Antibody variants against a bacterial sterol carrier protein

The target is a bacterial sterol carrier protein: MSFRVNNVEHYFNTLGDRFTREGSRGVHATYQFELEGSGTWHINISDGDFELHEGASELPTTTLKMKGEDYIKMVNGDLNGQMAFMTGKLKISGQIPMAMKLKSIFPQAEK

The starting antibody Fv, numbered sequentially along each chain, is: VH: QVQLVQSGAEVKKPGASVKVSCKASGYTFKFYSIHWVRQAPGQGLEWMGYIILNDSYTKYNEKFKGKATMTSDTSASTAYMELSSLRSDDTAVYYCARGNTGRPSLKLYWGQGTTVTVSS VL: DIVMTQSPSTLSASVGDRVTITCKASQSVDYRLAWYQQKPGKAPKLLISDANKLESGVPSRFSGSGSGTEFTLTISSLQPDDFATYFCQQNLGGLITFGQGTKLEIK

Here is the predicted structure of the unmutated complex.
Amino acid sequence: MSFRVNNVEHYFNTLGDRFTREGSRGVHATYQFELEGSGTWHINISDGDFELHEGASELPTTTLKMKGEDYIKMVNGDLNGQMAFMTGKLKISGQIPMAMKLKSIFPQAEK
Amino acid sequence: QVQLVQSGAEVKKPGASVKVSCKASGYTFKFYSIHWVRQAPGQGLEWMGYIILNDSYTKYNEKFKGKATMTSDTSASTAYMELSSLRSDDTAVYYCARGNTGRPSLKLYWGQGTTVTVSS
Amino acid sequence: DIVMTQSPSTLSASVGDRVTITCKASQSVDYRLAWYQQKPGKAPKLLISDANKLESGVPSRFSGSGSGTEFTLTISSLQPDDFATYFCQQNLGGLITFGQGTKLEIK
């Protein structure tokens, strides 16, 4: 049974429920999320810790750009992330391999 | 720091309902949750659930679904917890506690508590 | 549900003693554990977060250790102000459970 989010604010307000120290091990990065229709956020990750911020970072390590509604479909499993990237629905800039670590840092929480 | 001030003590009869308020004063940050915890006389702490104040998202301990209803008034920086169909074993101190949702650890900073007494 | 079991349920000790309270989880909670102190008629007070991080303003005689399923709270030199009930709390997956509490009494 997978955790589902209703909207972008719900996703970000529940990050602590999903965060893993193990998945963040050795990660020092700023993840920026530019979600059309839902705003911009960034997360600072530093080896077992995170800090959520509204708005853009001055120096993001990687930026994920997507429509807010599509982002929710993707995190809920209704939209395949690889396909979204290949079709341009998800645009990733900066250090693209770091973006791939998000699933291990914030895995799907059980209900 | 944010202070939590709860509504005053309540004495109720079985079958009644009660609504406890929890007002956050000081700085109100977008990334806060309000947890509700009860403590029956001489007993331990029992987590009831939380509400995220700014979007009213709720998560309940299954034990309290249907018994407790958590709501909020974001413009007043106030969370509410309503208990329905009160029984004598609902007699307890009910705490609200603030958690920060923008950090990985969940630290709770507690209000003063509201005593609810249900007597026949 | 993740069950948190504290031991001992009651602990008697003298001022100056080193005391240790144990909290055992029914499954791994990684480092997602906090310790609280509660005095009669008062709300719980946070002492330790993330298993071993001391809260600002808490005396350094308090310390926490452990990970996974077994955690300890240690008071290195017990003071009269330390009379209280102590609770552990886990928060894995956004669900919270508390240990049943350990009442610390002075001899």

Every structure and every effect on binding described here is a computer prediction, and none has been measured.

The first mutant carries light-chain N91A, in CDR-L3, and predicted affinity falls. N91 has no steady contact with the target, and the alanine version cannot be placed on the target with confidence, so contacts don't explain the loss. The asparagine may help shape the antibody's own loops. The starting design remains the incumbent, meaning the best so far, on which each new swap is made.

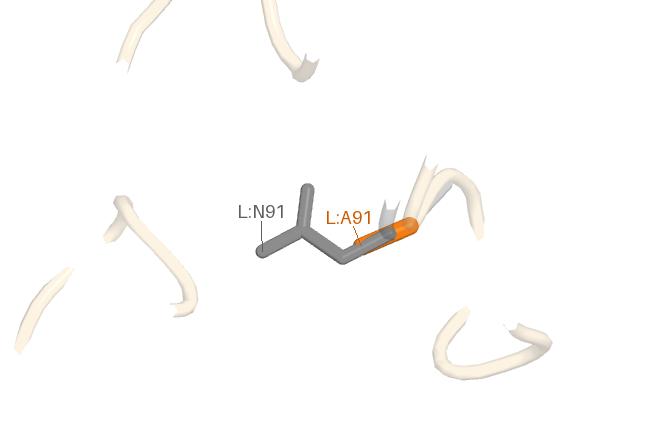
Light-chain N91A, with the old side chain gray and the new one orange; target residues, blue in close-ups, are too distant to appear here. These views use one predicted model apiece and draw its polar contacts as dashes; the text follows the consensus of the predictions, so the two can differ.

Heavy-chain F31Y, in CDR-H1, also makes predicted affinity fall. The phenylalanine rests against L52 and E54 on a target strand, while the tyrosine mutant has no reliable modelled pose. The added hydroxyl may be hard to accommodate there, though that is a guess. F31 stays.

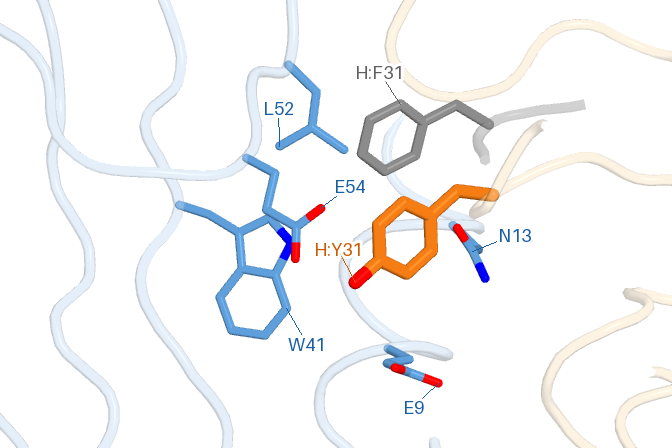
Heavy-chain F31Y with target E9, N13, W41, L52 and E54.

With light-chain Y31R, in CDR-L1, predicted affinity falls and the swap is dropped. The tyrosine lies against target R21. How the mutant would sit is uncertain, but putting one arginine next to another plausibly brings charge repulsion.

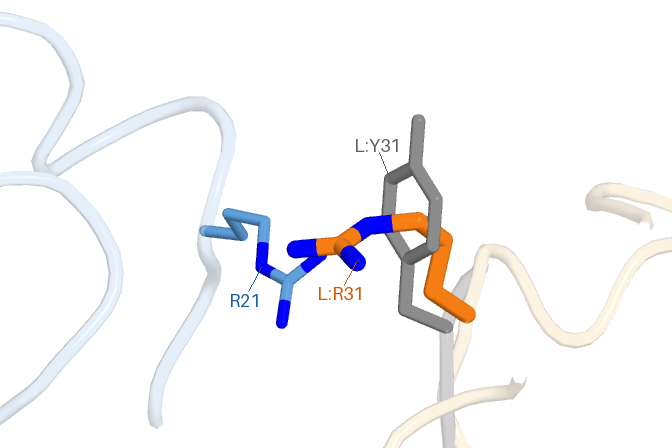
Light-chain Y31R, overlaid on the incumbent's pose, beside target R21.

Heavy-chain I52D, in CDR-H2, makes predicted affinity fall sharply. The isoleucine packs against N13 on a target helix, and no dependable pose emerges with aspartate. A likely reading is that the swap removes useful nonpolar surface and adds negative charge near a helix already carrying E9 and D17. The incumbent keeps I52.

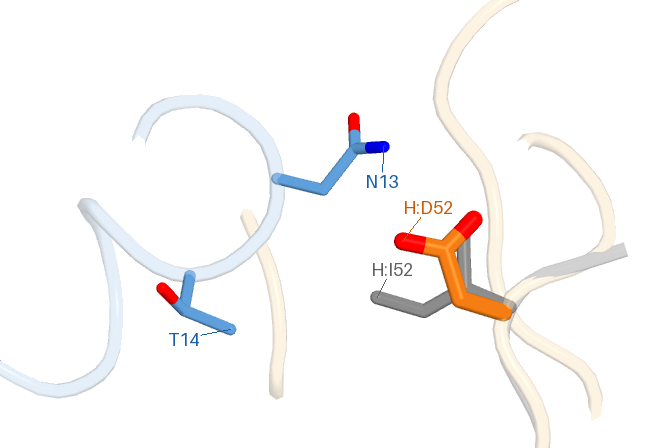
Heavy-chain I52D, overlaid on the incumbent's pose, with target N13 and T14.

Heavy-chain F31N leaves predicted affinity about the same. The packing against target L52 and E54 disappears, as does the salt bridge from heavy-chain K30 to target E54, while heavy-chain N54 gains a hydrogen bond to target N13. These changes may offset each other. The ring is apparently dispensable, even though tyrosine is a poor substitute, and the incumbent stands.

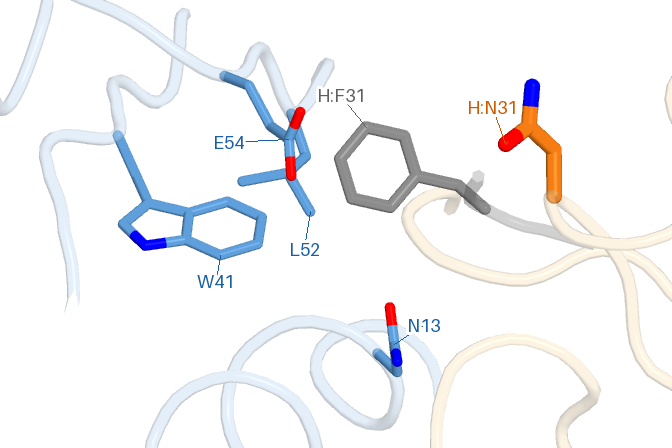
Heavy-chain F31N with target N13, W41, L52 and E54.

Next is heavy-chain P104A, in CDR-H3, and predicted affinity rises sharply. Both residues nestle against target F19, D49 and F50, but alanine's backbone also hydrogen-bonds to D49. Proline has no amide hydrogen to donate and restricts backbone geometry, so alanine probably lets the loop settle more favorably while preserving the packing. This mutant becomes the incumbent.

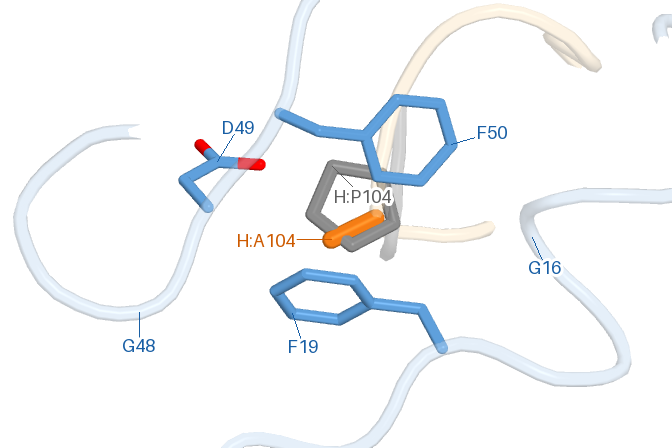
Heavy-chain P104A with target G16, F19, G48, D49 and F50.

Predicted affinity holds roughly steady with heavy-chain G102L, in the same loop. Leucine keeps glycine's backbone-to-backbone hydrogen bond with target L52 and adds packing against that residue, but heavy-chain D55 stops packing against target H10. The local gain may be paid for elsewhere, and the swap is not kept.

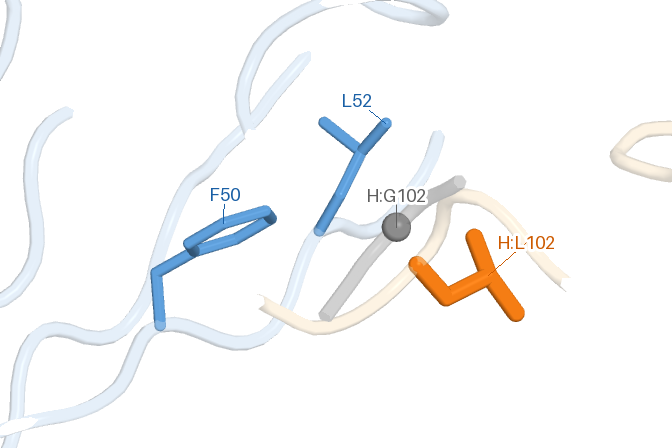
Heavy-chain G102L beside target F50 and L52.

Heavy-chain A104Y makes predicted affinity fall. Tyrosine retains alanine's contacts and also reaches target R21, but the neighboring contacts shift. Light-chain R32 loses its hydrogen bond to the backbone of target F19, and light-chain D50 comes near the similarly charged target D49. The ring's bulk seems to cost more than is recovered by light-chain D30 meeting R21 and light-chain K53 no longer crowding that positive charge. Alanine stays.

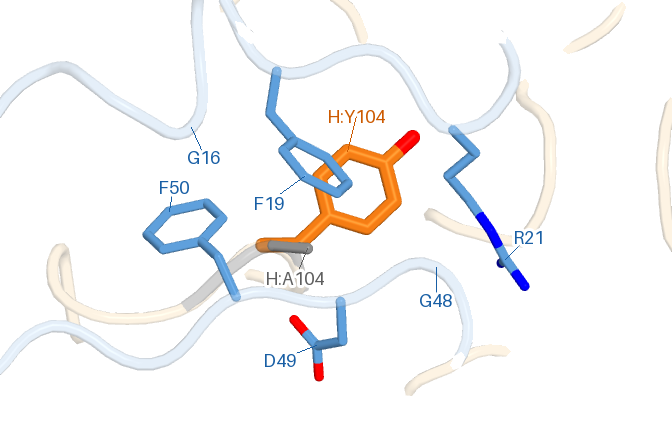
Heavy-chain A104Y with target F19, R21, D49 and F50.

With heavy-chain G102A, predicted affinity rises, giving a new incumbent. Alanine keeps the backbone bond with target L52 and packs against it. Heavy-chain D55 trades a hydrogen bond to the backbone of target H10 for one to N13, while heavy-chain R103 loses its salt bridge with target E51 and bonds to the backbone of F50. Since leucine also reaches L52 without benefit, a methyl group may be enough to fill the space with less disturbance.

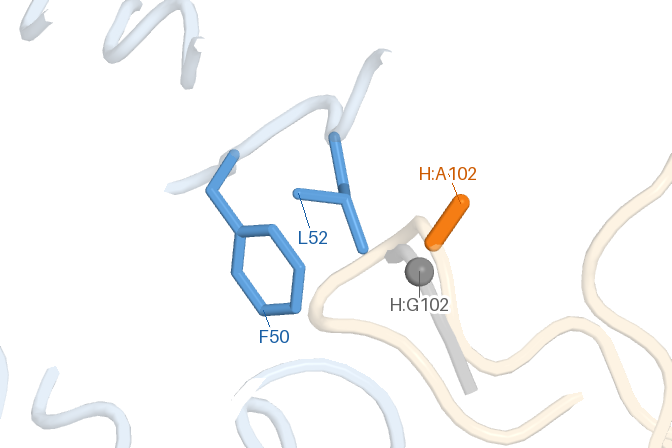
Heavy-chain G102A beside target F50 and L52.

Heavy-chain G99A sits at the base of CDR-H3, and predicted affinity rises with it. Neither residue steadily touches the target. Elsewhere, heavy-chain D55 regains its bond to the backbone of target H10, and heavy-chain F31 loses contact with target E54, which hardly explains the gain. Alanine is less flexible than glycine and may steady the loop. The swap joins the incumbent.

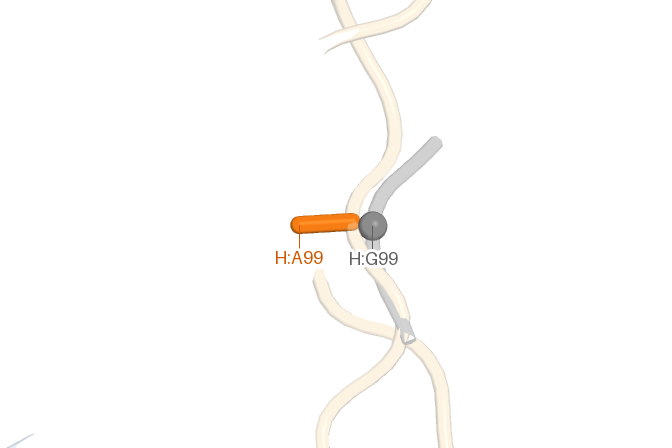
Heavy-chain G99A, with no target residue near enough to draw.

Restoring proline through heavy-chain A104P makes predicted affinity fall. Packing against target F19, D49 and F50 survives, but the backbone hydrogen bond to D49 goes. The preference for alanine thus persists in the altered loop, and A104 is retained.

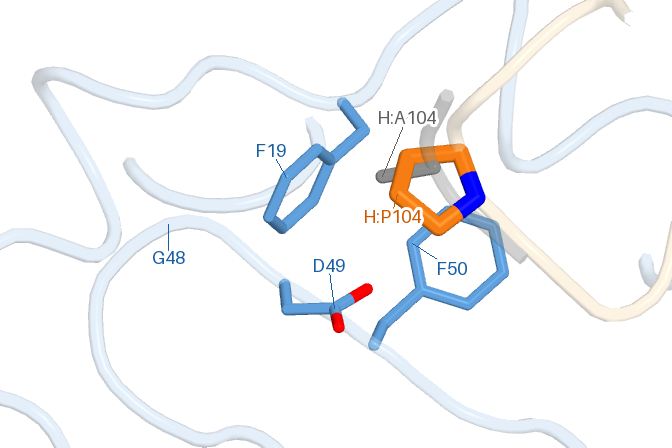
Heavy-chain A104P with target F19, G48, D49 and F50.

Light-chain Y31Q leaves predicted affinity essentially unchanged. Glutamine still lies against target R21 and adds a hydrogen bond to it, and heavy-chain F31 touches target E54 again. However, light-chain D50 loses its salt bridge with R21, so one polar contact may simply replace another. The incumbent holds.

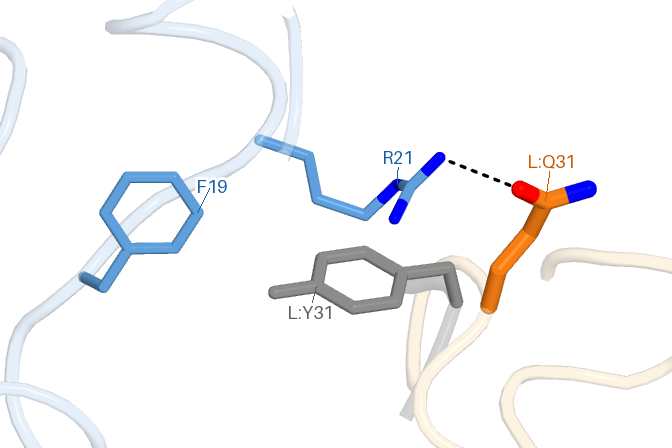
Light-chain Y31Q beside target F19 and R21.

For heavy-chain D55H, in CDR-H2, predicted affinity stays level. Aspartate packs against target H10 and bonds to its backbone, but sits near the negative E9. Histidine instead packs against E9 and hydrogen-bonds to it. Heavy-chain Y57 exchanges target T14 for N7, heavy-chain F31 regains target E54, and heavy-chain A102 loses its packing against target L52. It looks like an even trade, and D55 remains.

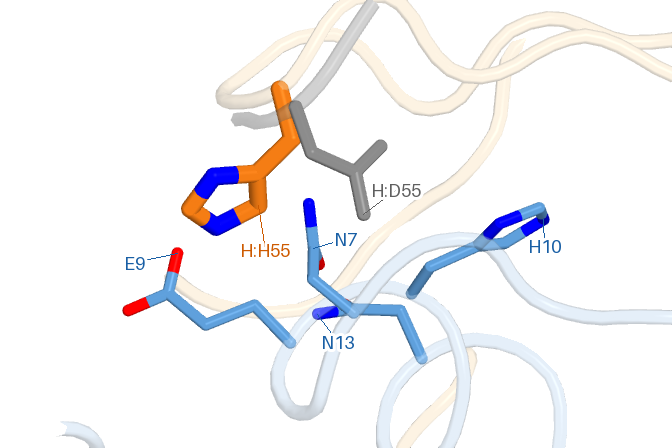
Heavy-chain D55H with target N7, E9, H10 and N13.

Light-chain Y31D makes no clear difference to predicted affinity. Aspartate maintains the contact with target R21 and adds a salt bridge, while heavy-chain F31 recovers target E54. The cost of stripping water from the charges may cancel their attraction, particularly as light-chain D50 already pairs with R21. Tyrosine is kept.

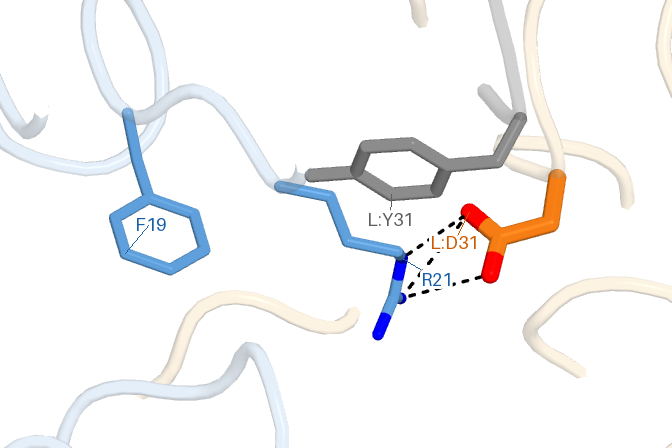
Light-chain Y31D beside target F19 and R21.

Predicted affinity falls with heavy-chain A104R. Arginine preserves alanine's contacts and bonds to the backbone of target G48, but brings positive charge close to R21. Heavy-chain R103 loses its links to target D49 and F50, and heavy-chain Y57 leaves target T14. New bonds from heavy-chain N54 to target E9 and light-chain D30 to target R21 apparently don't compensate. As with tyrosine, size is a plausible problem, and alanine stays.

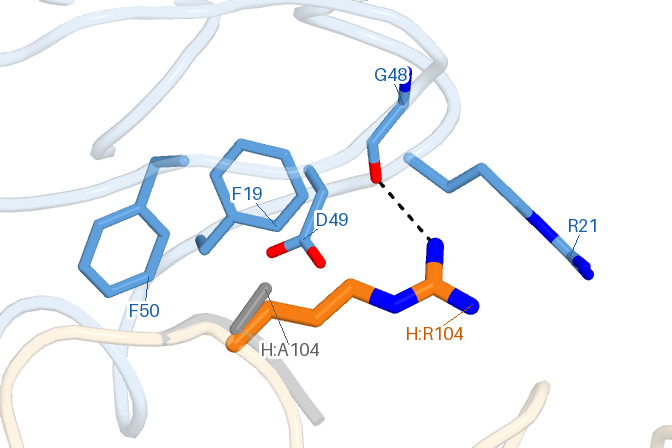
Heavy-chain A104R with target F19, R21, G48, D49 and F50.

Heavy-chain N54G, in CDR-H2, leaves predicted affinity about where it is. Asparagine only grazes target E9 and N13, and glycine just brushes E9, so this side chain probably contributes little. The swap is not carried forward.

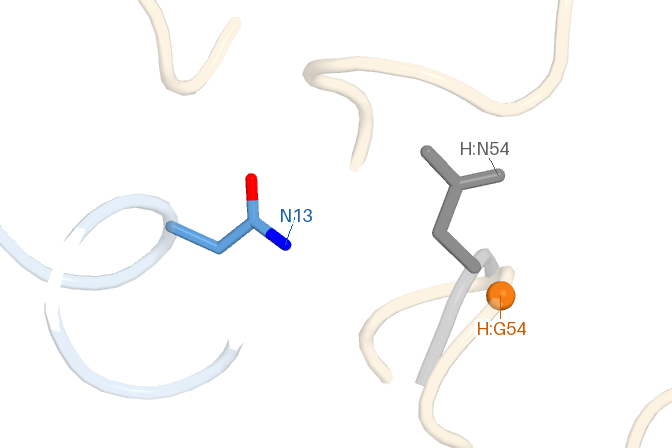
Heavy-chain N54G beside target N13.

With heavy-chain R103K, in CDR-H3, predicted affinity is much the same, and the incumbent stands. Arginine forms a salt bridge with target D49, bonds to the backbone of F50 and leans on E51, whereas lysine forms a salt bridge with E51. Either acidic partner seems to serve. Heavy-chain A104 also loses its backbone bond to D49 without a clear net penalty, so that bond may not be the whole reason alanine beats proline.

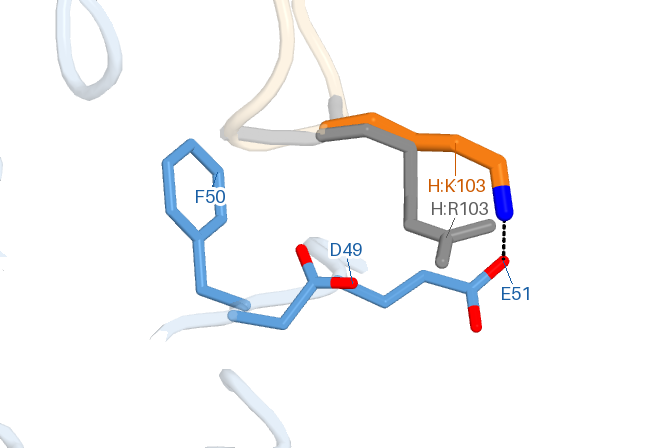
Heavy-chain R103K with target D49, F50 and E51.

The best design overall carries heavy-chain G99A, G102A and P104A. Its predicted affinity is far above the starting design's, and its interface is modelled with confidence. Its sequence is: VH: QVQLVQSGAEVKKPGASVKVSCKASGYTFKFYSIHWVRQAPGQGLEWMGYIILNDSYTKYNEKFKGKATMTSDTSASTAYMELSSLRSDDTAVYYCARANTARASLKLYWGQGTTVTVSS VL: DIVMTQSPSTLSASVGDRVTITCKASQSVDYRLAWYQQKPGKAPKLLISDANKLESGVPSRFSGSGSGTEFTLTISSLQPDDFATYFCQQNLGGLITFGQGTKLEIK

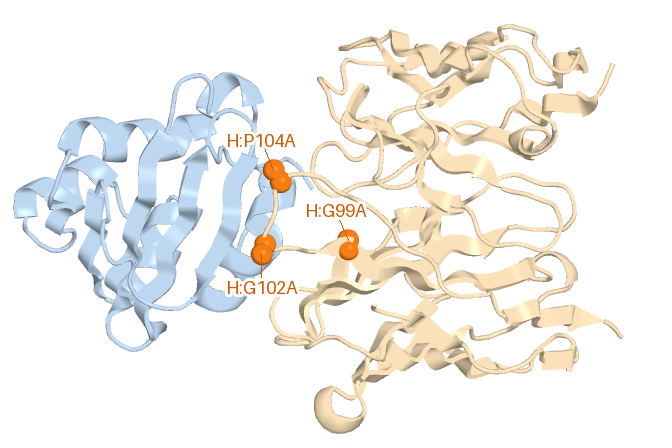
The final complex, with the target pale blue, the antibody pale orange and side chains that differ from the start as orange spheres.

Against this target, the predictions favor a CDR-H3 that lies closely along the D49 to L52 strand and hydrogen-bonds through its backbone. Alanine is the best residue tried at heavy-chain 102 and 104, and it also beats glycine at 99, away from direct contact. At heavy-chain 103, either arginine or lysine suits the strand's acidic residues.

On the target's helix, the predictions favor nonpolar heavy-chain I52 against N13. Heavy-chain Y50 bonding to target D17, Y57 against H10 and T14, and T101 against N13 also belong to the modelled interface, as do heavy-chain K30 pairing with target E54 and light-chain R32 bonding to the target backbone, though no swap tests them. Light-chain 31 accepts tyrosine, glutamine or aspartate beside target R21, with no predicted reward for extra polar contacts.

The predictions argue most strongly against aspartate at heavy-chain 52 and proline at heavy-chain 104. They also disfavor bulky residues at 104, tyrosine at heavy-chain 31, arginine at light-chain 31 and trimming light-chain N91 to alanine.